Side-chain replacements in a minibinder against a DUF982 domain-containing protein

A phenylalanine on a β-strand lay at the centre of the modelled binding site on the target, a DUF982 domain-containing protein from Alphaproteobacteria. A helical minibinder of 94 residues was varied against this site, and each step was compared with the parent sequence, meaning the best design up to that point. All structures, and all gains, losses and unchanged outcomes, were estimated by computation rather than measured.

Target sequence: MSQYRVLFAKQILGVPFTVGTVEITRARDPERAMRAAALRFARQHGVEDWRERADLAELDGVAAQAS

Starting binder sequence: SKPKREATKYALTLMIEMARSNALKVAGMDIERIDRLKRRVGAAPAVSDELMDEYESIVKAQAAAGAPQSKIDIMNTNLSDLRADVAKDRAAEQ

The central phenylalanine, target F17, was surrounded by A11 and M15 from binder helix 1 and by N78, D81 and L82 from helix 4. Helix 1 also reached target K10, I12, L13, T18 and V19, while helix 4 met target V15, T18 and T21. Of these target residues, L13 sat in a loop and the rest in strands.

Step 1. The replacement K4M, in helix 1, was predicted to weaken binding. Binder K4 had rested against target L13, whereas the variant could not be placed on the target with confidence. Methionine would ordinarily suit a leucine neighbour, so that contact did not explain the loss. K4 was retained.

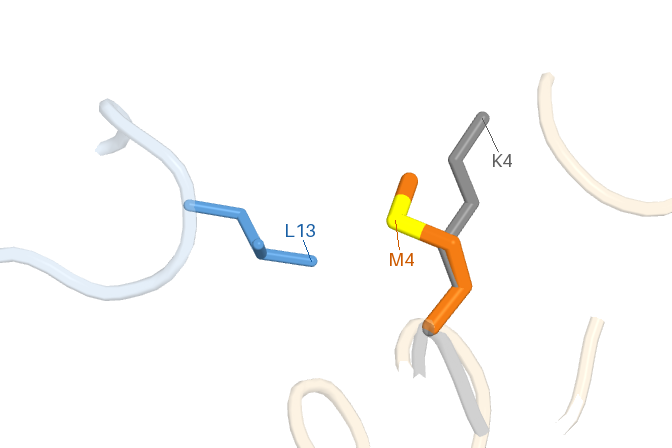
K4M near target L13, overlaid on the parent pose, with the old side chain in gray, the new one in orange and the target residue in blue. Each close-up shows one of several predicted models, with close polar atoms joined by dashes; some don't hold up in repeat predictions, and the text doesn't count them.

Step 2. Together, M18F in helix 1 and D89V in helix 4 were predicted to strengthen binding greatly. Binder M18 had touched target T18 and V19; the new ring lay across V19, G20 and T21, and binder K71 gained packing against T21. Glycine leaves a strand's backbone exposed, which may have suited a flat ring. Binder D89 had made no lasting contact, and V89 only grazed target L13. Their contributions could not be separated, and both replacements entered the parent sequence.

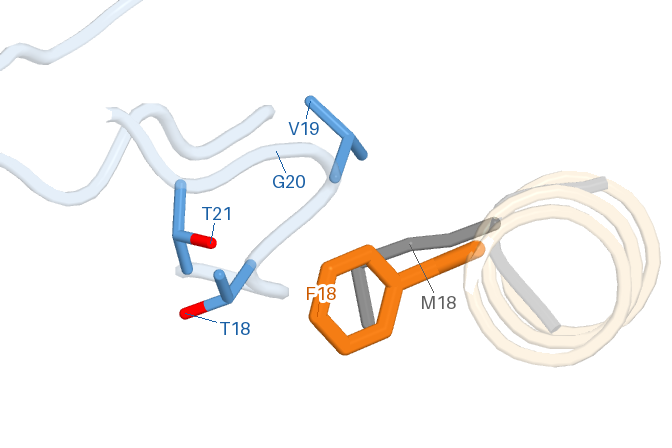
M18F with target T18, V19, G20 and T21.

Step 3. L82D, in helix 4, was predicted to weaken binding severely. The leucine had packed against target F17, and no reliable complex emerged with aspartate. Burying a carboxylate beside a nonpolar ring probably cost hydration while giving up hydrophobic contact. The parent sequence kept L82.

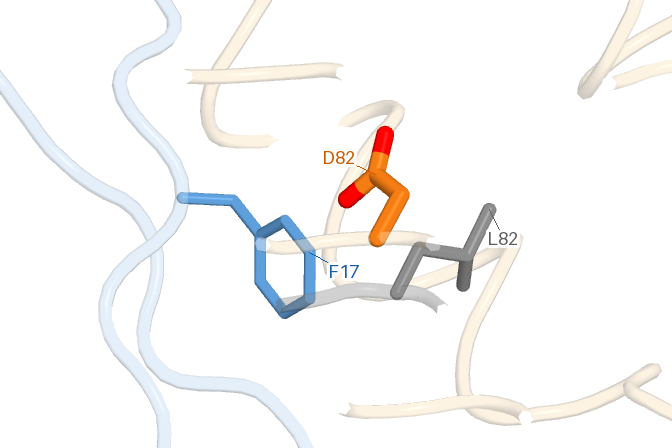
L82D beside target F17, overlaid on the parent pose.

Step 4. For A11L, in helix 1, the prediction was much weaker binding. Binder A11 had fitted against target I12 and F17, but the leucine variant had no well-defined position on the target. The space between those residues may have admitted little more than a methyl group, and the alanine stayed.

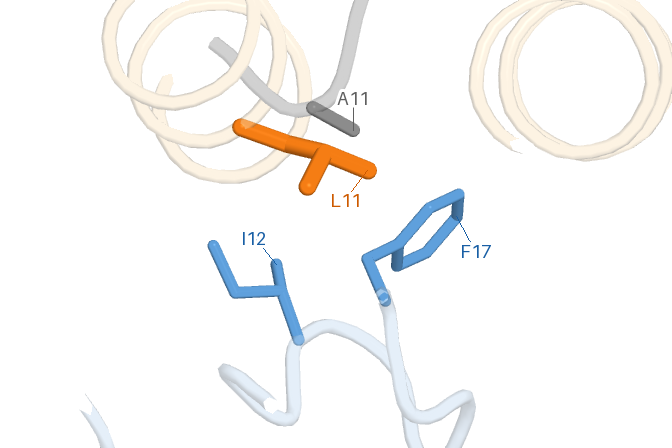
A11L with target I12 and F17.

Step 5. The helix 1 replacement L14R was predicted to weaken binding sharply. Binder L14 had contacted target K10 and V19, and with arginine the docking became uncertain. A long, positively charged side chain was plausibly a poor match for a lysine and a nonpolar valine. The replacement was dropped.

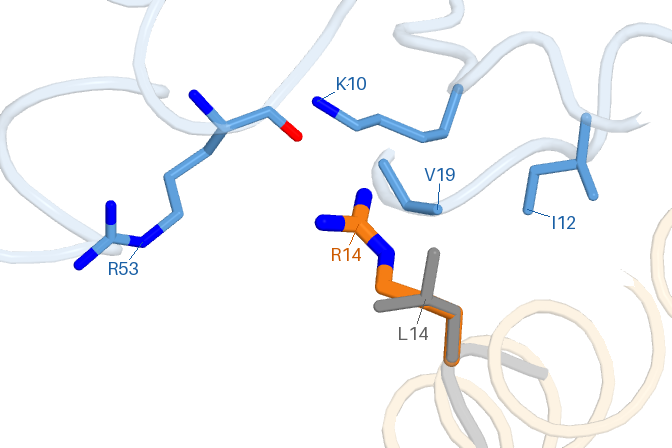
L14R overlaid on the parent pose, with target K10, I12, V19 and R53.

Step 6. D85L, in helix 4, was predicted to strengthen binding by a large margin. The aspartate had only skimmed target I12, L13, V15 and F17, whereas leucine settled against L13, V15 and F17. The likely benefit was that a charge at the edge of a hydrophobic patch gave way to a side chain able to cover it. L85 joined F18 and V89 in the parent sequence.

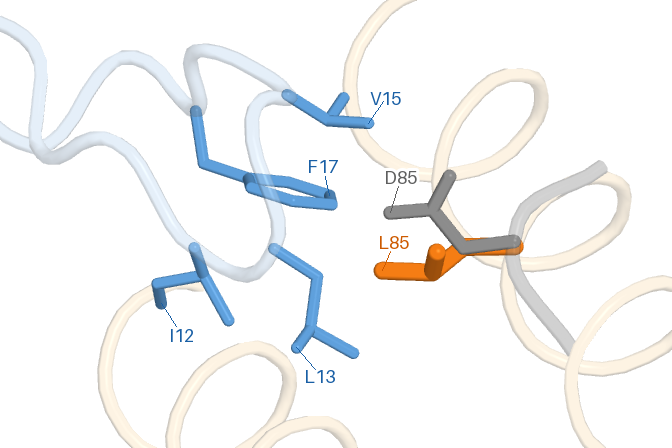
D85L with target I12, L13, V15 and F17.

Step 7. With L14F in helix 1, binding was predicted to weaken. The ring preserved leucine's contacts with target K10 and V19 and added I12, but binder L85 lost its packing against target V15. The extra bulk may have shifted the fit, so that a contact gained on one helix cost a contact on the other. L14 remained.

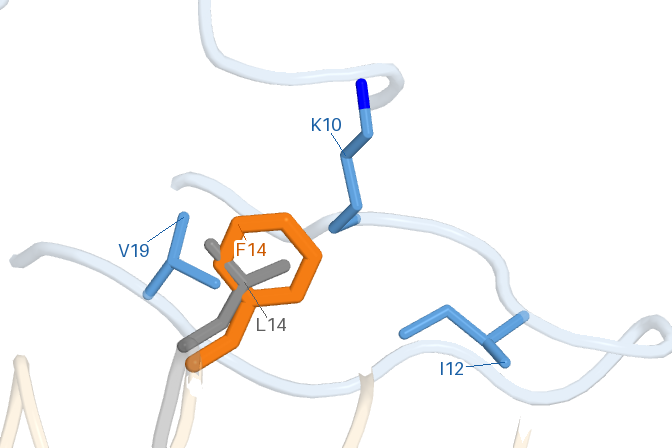
L14F with target K10, I12 and V19.

Step 8. Y10L, in helix 1, left predicted binding about the same. Leucine lay against target I12 as tyrosine had, suggesting that this contact needed neither the ring nor its hydroxyl. Binder L85 again lost its contact with target V15, so that loss alone was unlikely to account for step 7. The parent sequence was unchanged.

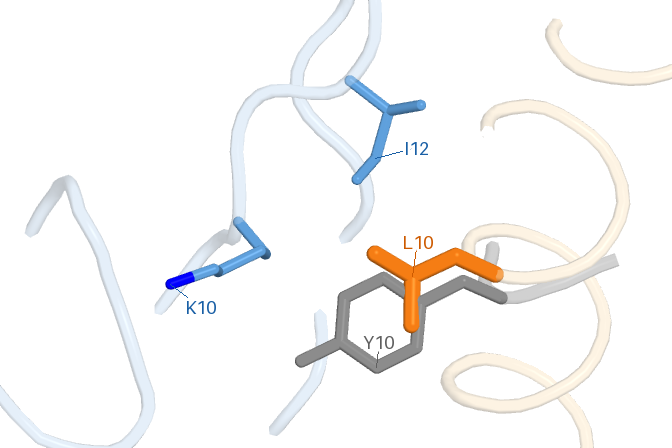
Y10L with target K10 and I12.

Step 9. The pairing of T8I in helix 1 with N78L in helix 4 was predicted to weaken binding greatly. Binder T8 had only brushed target L13, while N78 had packed against F17 and formed a hydrogen bond to the backbone of T18. The variant gave no dependable arrangement of the two chains. A leucine side chain cannot make that bond, which offered a likely cause, although T8I could have contributed. Neither replacement was kept.

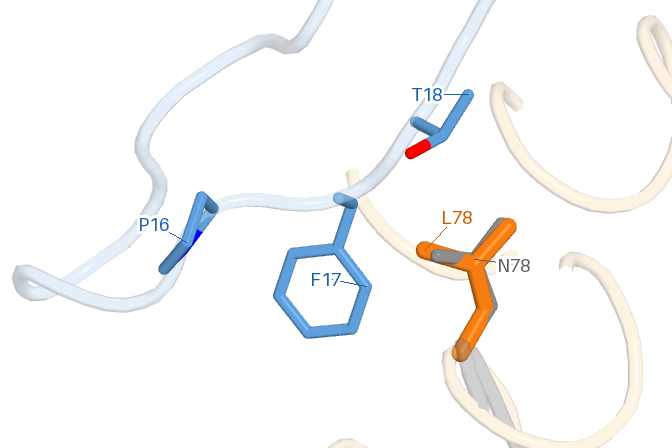
N78L overlaid on the parent pose, with target P16, F17 and T18.

Step 10. On its own, N78Y was also predicted to weaken binding greatly. Where asparagine had engaged target F17 and T18, no contacts could be assigned confidently to tyrosine. Tyrosine can form hydrogen bonds, but its hydroxyl lies much farther from the helix and probably could not stand in for the short amide. N78 was retained.

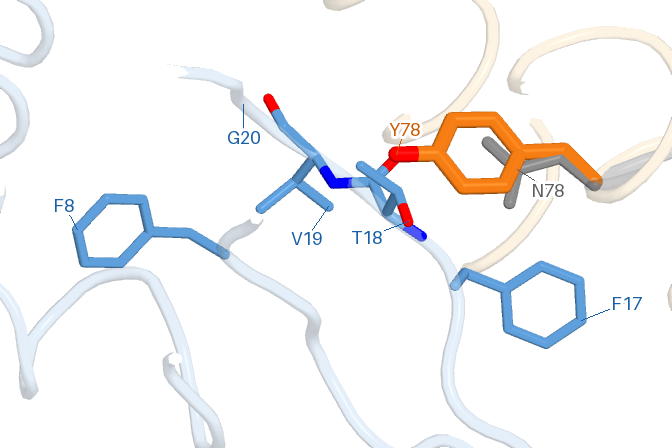
N78Y overlaid on the parent pose, with target F8, F17, T18, V19 and G20.

Step 11. Much weaker binding was predicted for S70A combined with N78W, both in helix 4. Binder S70 had made only glancing contact with target R5, and the variant's placement was unresolved. Loss of the hydrogen bond to target T18 was consistent with all three replacements of N78, though the effect of S70A was not isolated. Both changes were discarded.

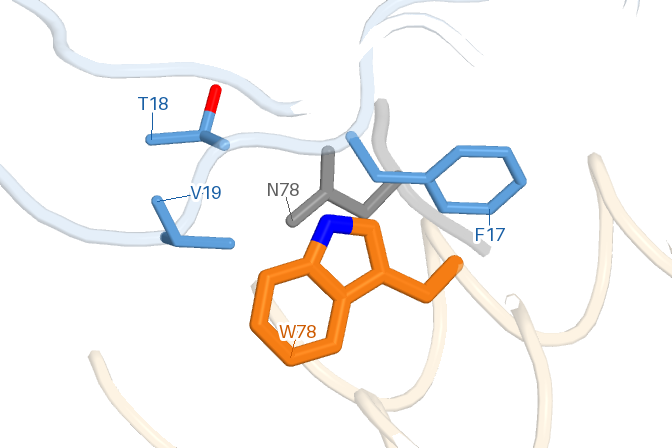
N78W with target F17, T18 and V19.

Step 12. V89L, in helix 4, was predicted to weaken binding severely. The valine had been in marginal contact with target L13, yet the leucine variant yielded no trustworthy complex. So slight a contact did not explain so large an effect. V89 stayed in the parent sequence.

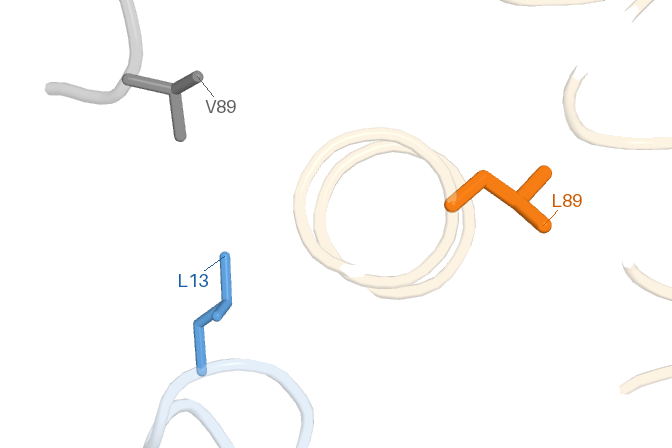
V89L near target L13, overlaid on the parent pose.

Step 13. Two helix 1 replacements, L14I and F18N, were jointly predicted to weaken binding sharply. Binder L14 had covered target K10 and V19, and F18 had covered V19, G20 and T21; the variant could not be positioned reliably. Asparagine removed a broad nonpolar face, and isoleucine moved a branch closer to the backbone. Either could have disturbed the packing around target V19, and neither was carried forward.

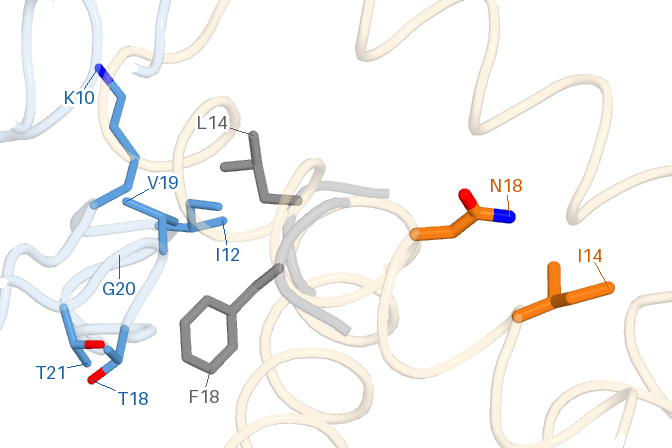
L14I and F18N overlaid on the parent pose, with target K10, I12, T18, V19, G20 and T21.

Step 14. Combining Y10L in helix 1 with A27P in a binder loop was predicted to have little effect on binding. Position 10 still touched target I12, as in step 8, and position 27 had no persistent target contact as either alanine or proline. A loop outside the interface could presumably accommodate proline's restricted backbone. The pair was not adopted.

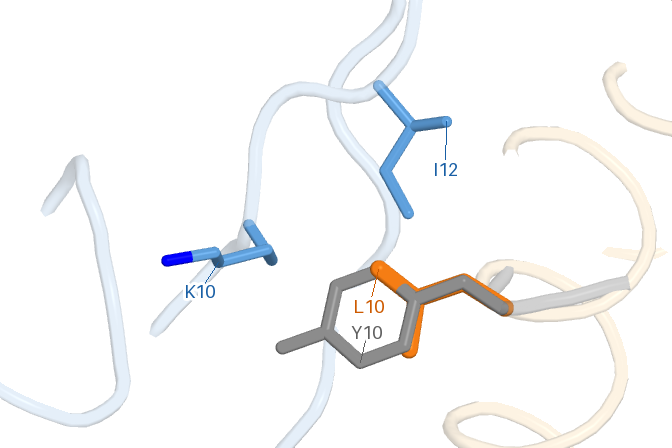
Y10L beside target K10 and I12.

Step 15. F18Y, in helix 1, was predicted to weaken binding by a large margin. Phenylalanine had lain along target V19, G20 and T21, and adding a single hydroxyl left the binding mode uncertain. The ring may have fitted too closely to leave that group room or access to water. F18 was kept.

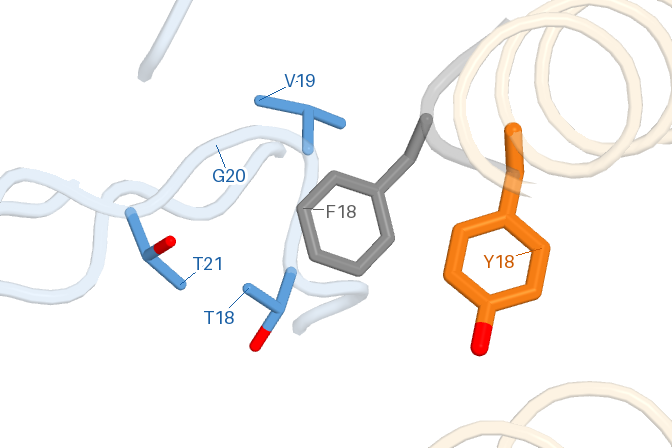
F18Y overlaid on the parent pose, with target T18, V19, G20 and T21.

Step 16. Predicted binding was essentially unaffected by D81N in helix 4. Asparagine maintained the aspartate's contacts with target V15 and F17 and added a hydrogen bond to the backbone of P16. Such a bond may bring little net gain when it merely replaces one made to water. The parent sequence kept D81.

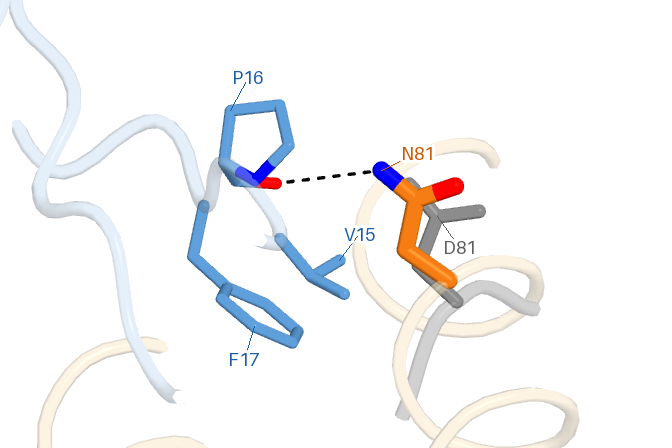
D81N with target V15, P16 and F17.

The best design overall was the parent sequence established in step 6, carrying M18F, D85L and D89V. It was predicted to bind far more strongly than the starting design, and its interface was modelled with confidence.

Final binder sequence: SKPKREATKYALTLMIEFARSNALKVAGMDIERIDRLKRRVGAAPAVSDELMDEYESIVKAQAAAGAPQSKIDIMNTNLSDLRALVAKVRAAEQ

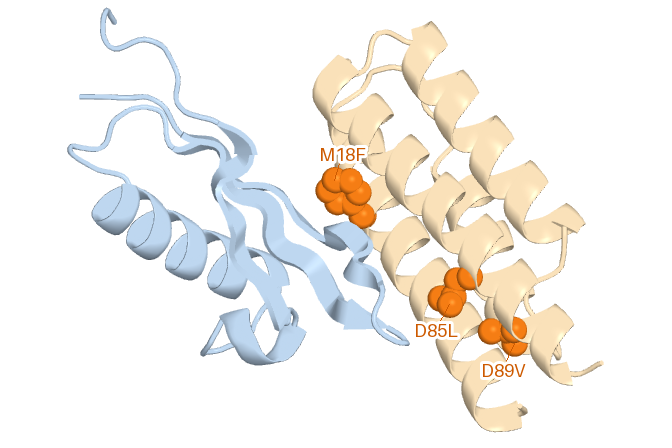
The whole final complex, with the target in pale blue, the binder in pale orange and the side chains that differ from the start as orange spheres.

Overall, the predictions favored nonpolar coverage of target F17 and its neighbours by side chains of closely matched size. On the binder, this meant a small alanine at 11, leucines at 14, 82 and 85, and phenylalanine at 18 over target V19, G20 and T21. They also favored asparagine at 78, whose short amide bonded to the target backbone at T18. Lysine at 4 and valine at 89, both near target L13, were preferred to methionine and leucine respectively, for reasons the contacts left unclear. Binder position 10 accepted tyrosine or leucine, and 81 accepted aspartate or asparagine. The predictions argued against charge at 14, 82 or 85, extra bulk at 11 or 14, polar groups at 18, and hydrophobic or aromatic replacements at 78.